# Designing a minibinder for an XRE-type HTH protein

The target is a predicted DNA-binding protein from Pseudomonadota that contains an XRE-type HTH domain.

Target sequence: MEVQTFDDVFDALANTPAEAASMKARADLLGALVAHVKSWGVTQEVAAVRLGVTRPRINDLLRGKLGKFSLDALVDMATAAGLKLEIRIAEAA

Starting binder: SSELMKKLAKMSAKAVVKIVTPYLKKALKMDLPGRLKALVELIMIVSELFKNAKDPKDKKTYKELRKKLKKALMSGEKKDIKDIIKYYESQ

The predicted pose of the binder on its target:
Amino acid sequence: MEVQTFDDVFDALANTPAEAASMKARADLLGALVAHVKSWGVTQEVAAVRLGVTRPRINDLLRGKLGKFSLDALVDMATAAGLKLEIRIAEAA
Amino acid sequence: SSELMKKLAKMSAKAVVKIVTPYLKKALKMDLPGRLKALVELIMIVSELFKNAKDPKDKKTYKELRKKLKKALMSGEKKDIKDIIKYYESQ
């Protein structure tokens, strides 16, 4: 009950373009990182060593568990993976 | 705004969920990056529909749908998408 009440309040407060943009950025970065890691054609253990994280962390990533990855964590992992991050900002229409 | 948003903005929430279901079925056939992008797009559309809805029943439907879509996005699990489809097809 309390958890659902908090979810309802946060849903109402987070019904903004800013939250949508945050979810989009995290989803896009996670998706790109997953595609990149898969392109290595290596085991999860090898990928974990390359990224400096645990194997369970790689498994969570490859399964797309977005709720377990902050934007900061995804940026750190993308950098460790050798991805160059460029941020483009434009006025909303 | 997206072509999907323009089409859905003219519909009742009851009609919108009937359109969303086939879109989710298409998302299930995508790879993970595509599936995440589809879910984000739907969440953004439903959030805008919620903002603009005047009928309290429609607002409640969009709030519920957004919550279900957000759960699916955060988990990454295809099961959560399938649960959404099953829920709305049973109504």

All structures here, and all gains, losses and ties, are computed rather than measured.

## Design 1

What happens on changing binder leucine 36 to phenylalanine, in helix 3? Predicted binding is much weaker. Leu36 only grazes target Ala27, Leu30 and Gly31, whereas the ring presses against Ala27, Leu30 and Gly64. A rigid aromatic group may be too bulky here, despite the closer contact.

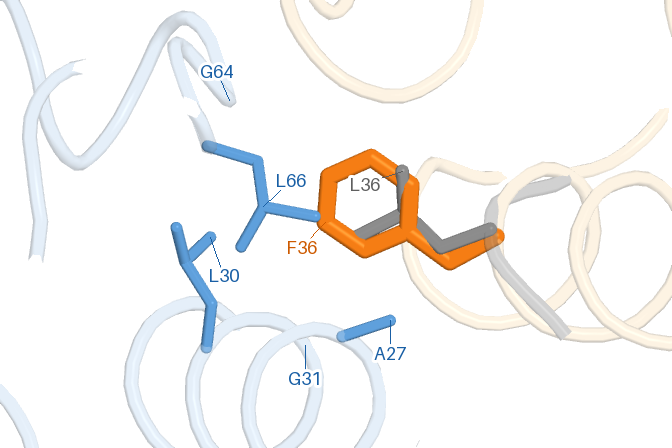
Leucine 36 to phenylalanine, with the old side chain gray, the new one orange, and target Ala27, Leu30, Gly31, Gly64 and Leu66 blue. These views use one predicted model apiece and draw its polar contacts as dashes; the text follows the consensus of the predictions, so the two can differ.

## Design 2

How does changing binder leucine 32 to lysine, also in helix 3, fare? The calculation strongly disfavors it. Leu32 rests against target Val34 and Gly64, while the lysine variant cannot be placed reliably. A charge probably suits this nonpolar contact poorly.

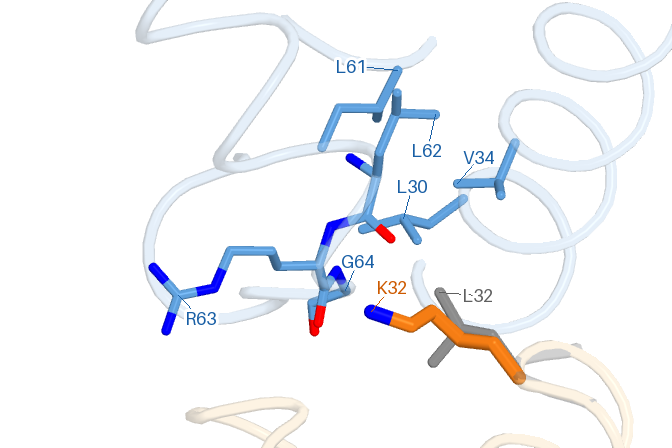
Leucine 32 to lysine, overlaid on the earlier pose, with target Leu30, Val34 and Gly64.

## Design 3

What about changing binder leucine 32 to asparagine and valine 40 to alanine? Predicted binding falls sharply. Originally, Leu32 meets target Val34 and Gly64, and Val40 meets target Lys24; the variant has no dependable pose. Both changes remove nonpolar surface from helix 3, so either could be responsible.

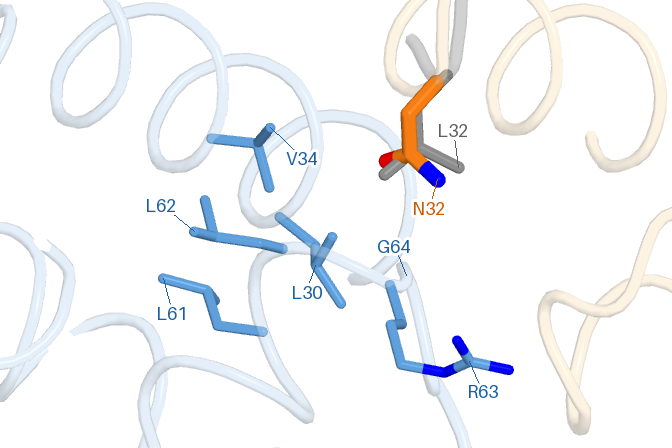
Leucine 32 to asparagine, with target Leu30, Val34 and Gly64.

## Design 4

What does changing binder leucine 32 to glutamine do? It is heavily disfavored by the calculation. Again, no trustworthy pose replaces the packing on target Val34 and Gly64. Glutamine is uncharged, which suggests that the shared problem at this position is losing leucine's hydrophobic side chain.

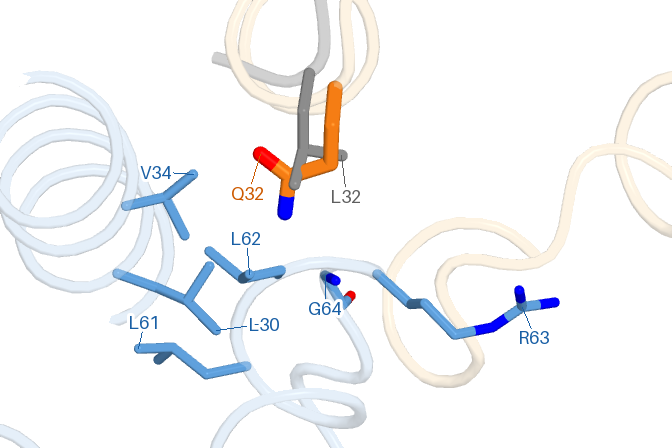
Leucine 32 to glutamine, with target Val34, Arg63 and Gly64.

## Design 5

What follows from changing binder serine 47 to glycine, further along helix 3? Predicted binding is stronger, and this becomes the working design. Both residues merely brush target Asn15, so the contacts do not explain the gain. Removing the side chain may let the helix settle closer.

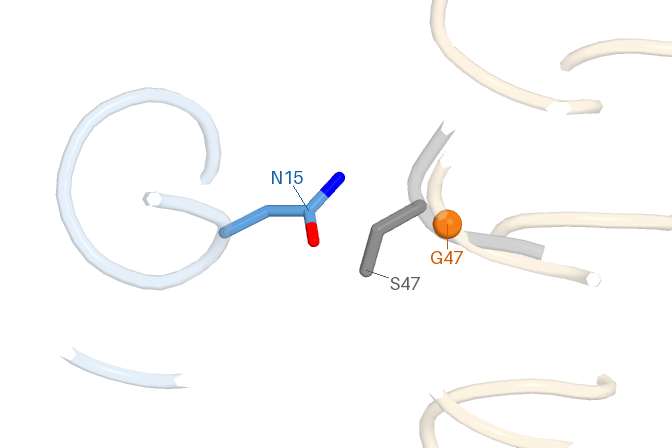
Serine 47 to glycine, beside target Asn15.

## Design 6

How does the binder respond to changing leucine 36 to alanine, lysine 37 to arginine and glycine 47 to tyrosine? Predicted binding is far weaker. The old residues lightly touch the target: Leu36 around Ala27, Lys37 at Asp28 and Gly47 at Asn15. The new pose is uncertain. Tyrosine might crowd the interface, but its effect is not isolated.

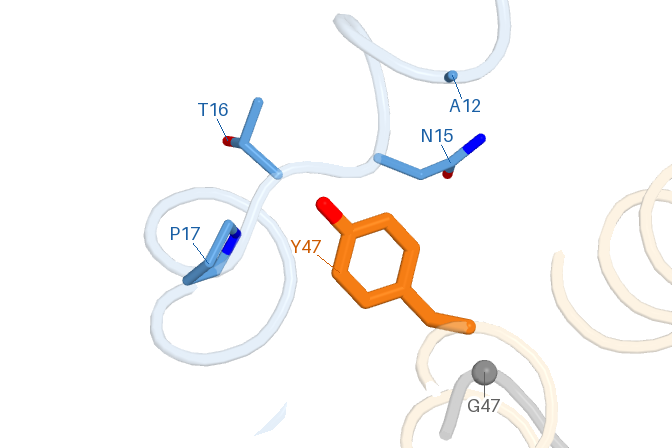
Glycine 47 to tyrosine, with target Ala12, Asn15, Thr16 and Pro17.

## Design 7

What if the only change is binder leucine 36 to alanine? The calculation strongly disfavors it. Alanine loses the light contacts with target Ala27, Leu30 and Gly31. Binder Leu32 also leaves target Val34, although binder Ile43 gains target Met23. Leu36 may fill space that helps seat the helix.

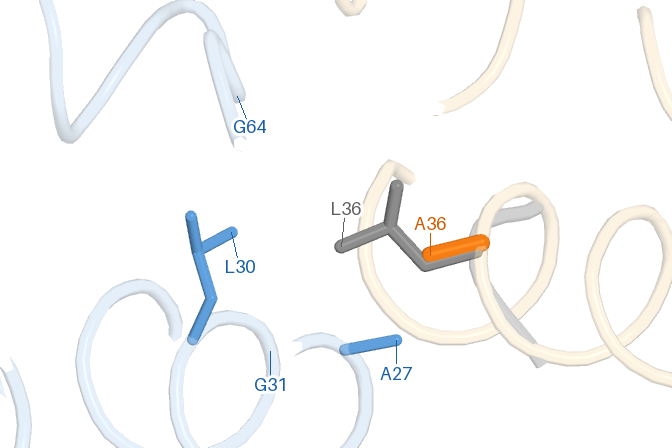
Leucine 36 to alanine, with target Ala27, Leu30, Gly31 and Gly64.

## Design 8

What comes of changing binder lysine 37 to arginine and glycine 76 to serine? Predicted binding drops steeply. Arg37, like lysine, skims target Asp28. In a binder loop, Ser76 turns faint contact into hydrogen bonds to the backbone of target Arg63 and Gly64, and binder Glu77 gains a salt bridge with target Lys65. These additions do not explain the loss; perhaps the loop needs glycine's flexibility.

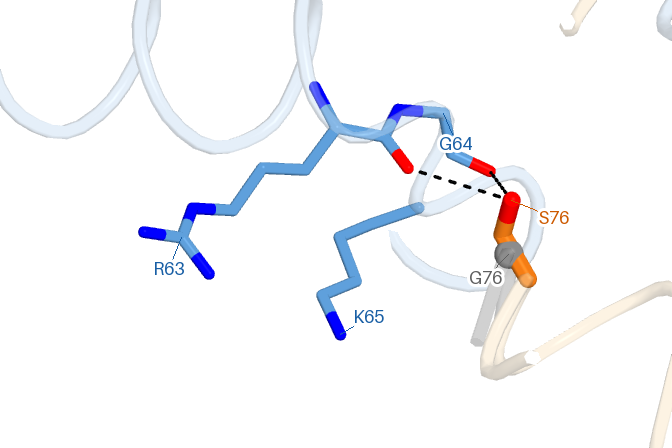
Glycine 76 to serine, with target Arg63, Gly64 and Lys65.

## Design 9

How does changing binder leucine 36 to isoleucine turn out? Much weaker binding is predicted. Ile36 rests on target Ala27 alone, where leucine also grazed Leu30 and Gly31. Despite new packing elsewhere, binder Arg66 loses its salt bridge with target Glu19. Branching next to the backbone may shift the helix.

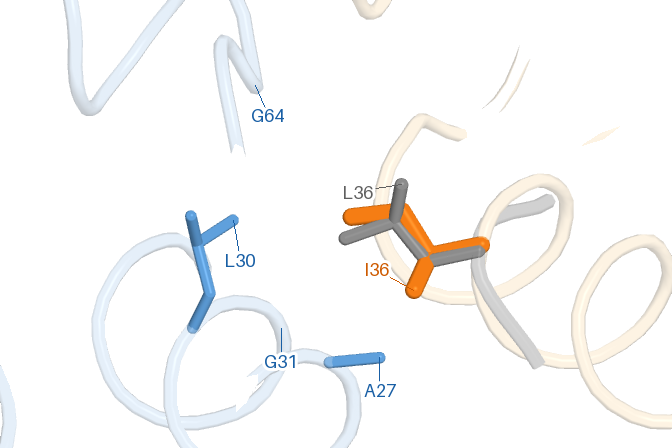
Leucine 36 to isoleucine, with target Ala27, Leu30 and Gly31.

## Design 10

What if binder leucine 36 to isoleucine comes with lysine 37 to glutamate and phenylalanine 50 to tyrosine? The set is strongly disfavored by the calculation. Ile36 again meets target Ala27, while Glu37 and Tyr50 lose their predecessors' light contacts with target Asp28 and Asn15. Binder Arg66 and Met74 part from target Glu19 and Met23, respectively. Isoleucine alone was costly, so the other changes are hard to judge.

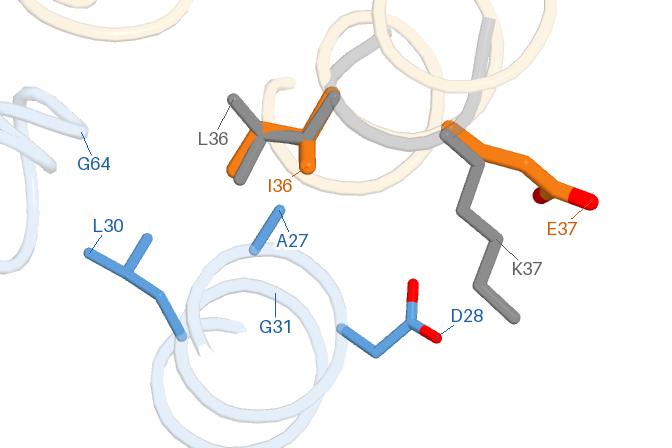
Leucine 36 to isoleucine and lysine 37 to glutamate, with target Ala27, Asp28 and Leu30.

## Design 11

What is the effect of changing binder valine 40 to methionine? Predicted binding is weaker. Valine contacts target Lys24, and methionine reaches Ala20 and Met23 as well. However, the salt bridge from binder Arg66 to target Glu19 disappears, so the longer side chain may disturb the neighboring fit.

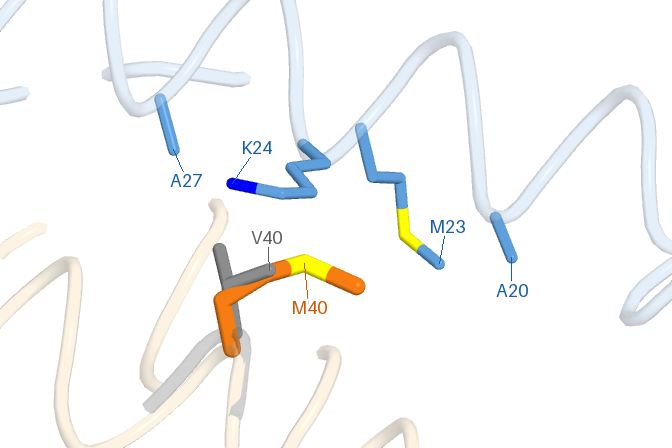
Valine 40 to methionine, with target Ala20, Met23, Lys24 and Ala27.

## Design 12

What about changing binder proline 33 to valine and arginine 66 to tyrosine? The calculation favors the pair, which enters the working design. Val33 keeps proline's contact with target Gly31. In helix 4, Arg66 lay against target Asn15 and paired with Glu19. Tyr66 instead packs against target Thr16, Glu19 and Met23, hydrogen bonding to Glu19 and the Thr16 backbone.

Binder Ile43 and Met44 also gain target Ala20 and Ala21, respectively. Tyrosine's ring and hydroxyl plausibly suit this partly polar patch, though neither change is tested alone.

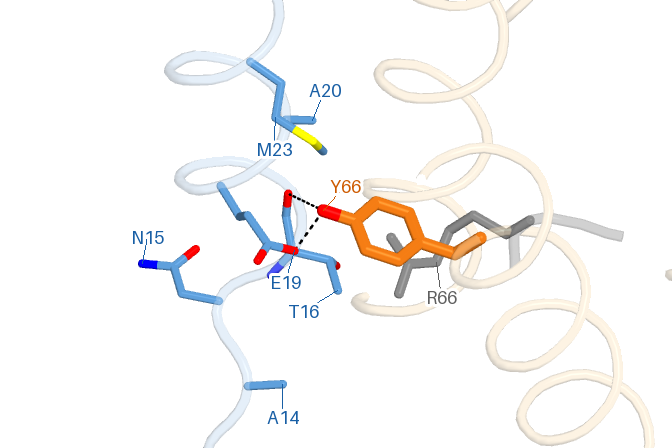
Arginine 66 to tyrosine, with target Asn15, Thr16, Glu19 and Met23.

## Design 13

Where does changing binder valine 33 to isoleucine, lysine 37 to alanine and glycine 47 to serine lead? Predicted binding is about the same, and the working design stays. Ile33 adds target Ala35 to Gly31, and neither residue at 37 holds a contact. Ser47 leans on target Pro17, replacing glycine's backbone hydrogen bond to Thr16. Gains may offset losses, which include binder Leu32's packing on target Val34.

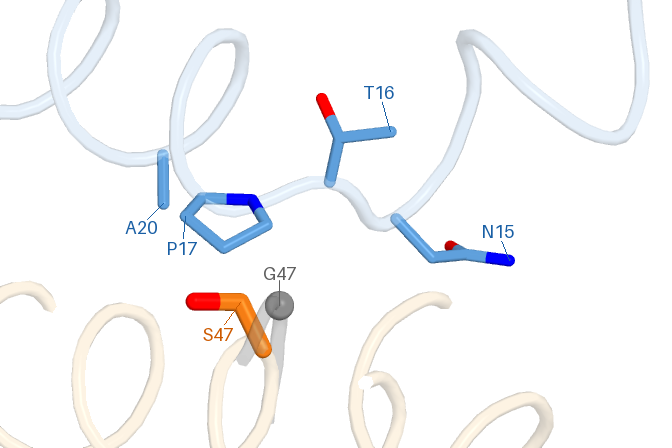
Glycine 47 to serine, with target Asn15, Thr16, Pro17 and Ala20.

## Design 14

What results from changing binder tyrosine 23 to arginine, leucine 36 to methionine and phenylalanine 50 to leucine? Stronger binding is predicted, and all three join the working design. Position 23, in helix 2, has no lasting target contact before or after. Met36 packs against target Ala27 and Leu30, which leucine only grazed. Leu50 keeps target Thr16 but gives up Phe10 and Asp11, and some packing elsewhere is lost.

Flexible, unbranched methionine may fit where phenylalanine, alanine and isoleucine did not, but the credit belongs to the whole set.

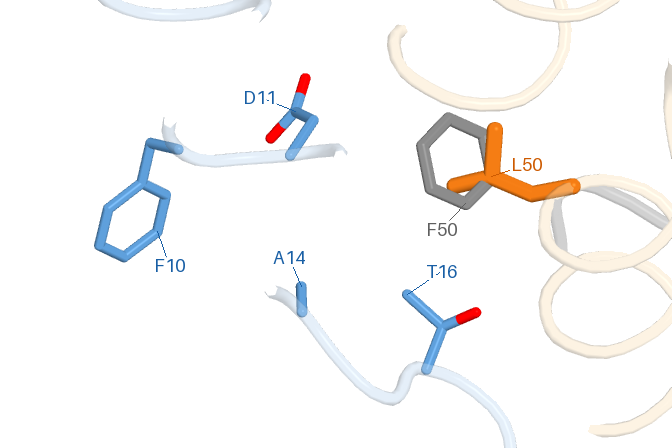
Phenylalanine 50 to leucine, with target Phe10, Asp11, Ala14 and Thr16.

## Design 15

How does changing binder lysine 26 to glutamate and glutamate 48 to threonine compare? The calculation has no clear preference, and neither is kept. Position 26, in helix 2, makes no stable target contact, and both residues at 48 just brush target Pro17. Binder Tyr66 regains a hydrogen bond to the target's Thr16 backbone, without evident benefit.

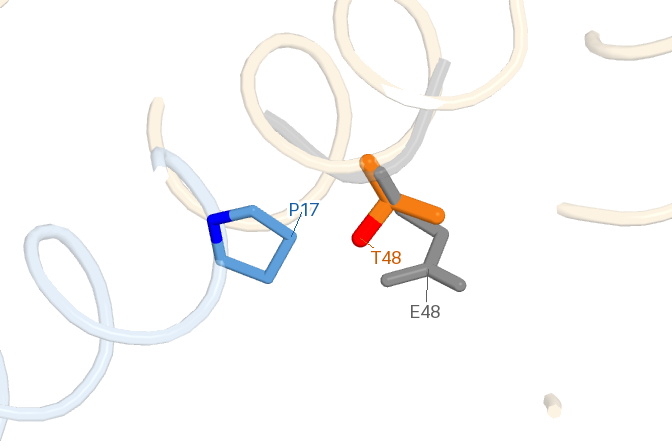
Glutamate 48 to threonine, beside target Pro17.

## Design 16

What happens on changing binder methionine 5 to leucine? Predicted binding is essentially unchanged, so the working design stands. Neither residue engages the target from helix 1, which probably explains the tolerance. Binder Tyr66 again bonds to the target's Thr16 backbone.

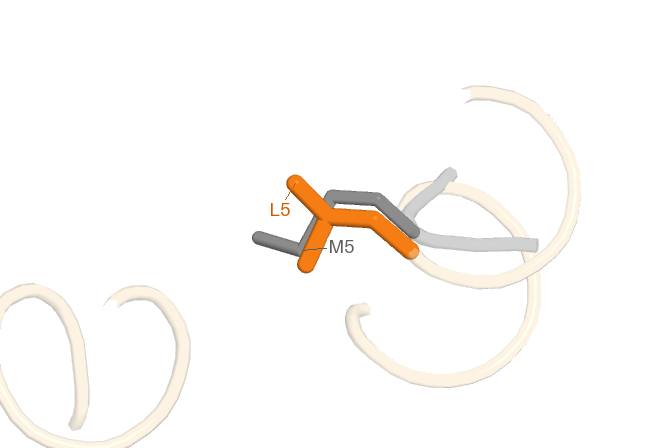
Methionine 5 to leucine in the binder.

## Design 17

What does combining binder methionine 5 to leucine with glutamate 48 to threonine do? Predicted binding stays about level, and the pair is not carried forward. Leu5 remains off the interface, and Thr48, like glutamate, skims target Pro17. The hydrogen bond from binder Tyr66 to target Thr16 reappears, again with no apparent advantage.

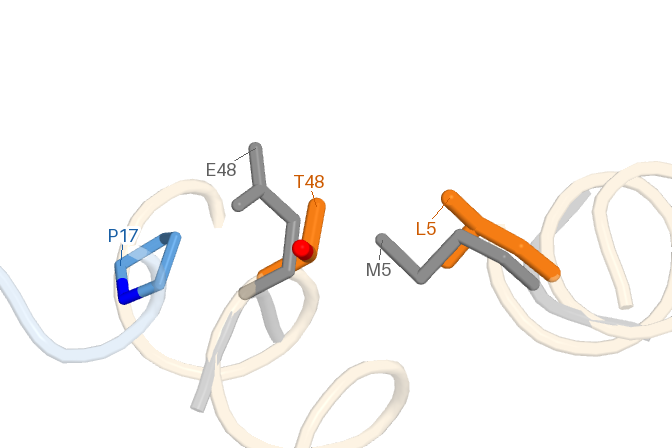
Glutamate 48 to threonine and methionine 5 to leucine, with target Pro17.

## What the target wants

Design 14 is the best overall, with far stronger predicted binding than the start and a confidently modelled interface. It carries Arg23, Val33, Met36, Gly47, Leu50 and Tyr66.

Final binder: SSELMKKLAKMSAKAVVKIVTPRLKKALKMDLVGRMKALVELIMIVGELLKNAKDPKDKKTYKELYKKLKKALMSGEKKDIKDIIKYYESQ

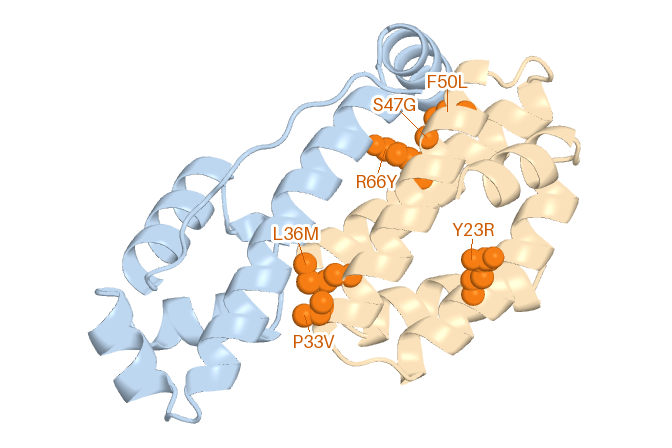
The final complex, with the target pale blue, the binder pale orange and side chains that differ from the start as orange spheres.

The predictions favor a largely nonpolar face on binder helix 3. It has leucine at 32 against target Arg63 and Gly64, valine at 33 against Gly31, methionine or leucine at 36 near Ala27 and Leu30, and compact valine at 40 against Lys24. Binder Ile43 and Met44 cover target Ala20, while tiny Gly47 and nonpolar Leu50 meet target Thr16.

On helix 4, the favored design sets tyrosine at 66 against target Thr16 and Glu19. Binder Leu73 and Met74 cover target Met23 and Leu66, and Met74 makes backbone hydrogen bonds with target Leu66 and Gly67. Binder Lys63, Lys70 and loop residue Glu77 form salt bridges with target Asp11, Glu19 and Arg63, respectively. Of these positions, only 66 was varied.

In the binder, the predictions argue against polar residues at 32, against phenylalanine, alanine or isoleucine at 36, and against methionine at 40. Tyr47, Ser76 and Arg37 are suspect, though tried only in combinations. Added contacts alone do not ensure stronger predicted binding.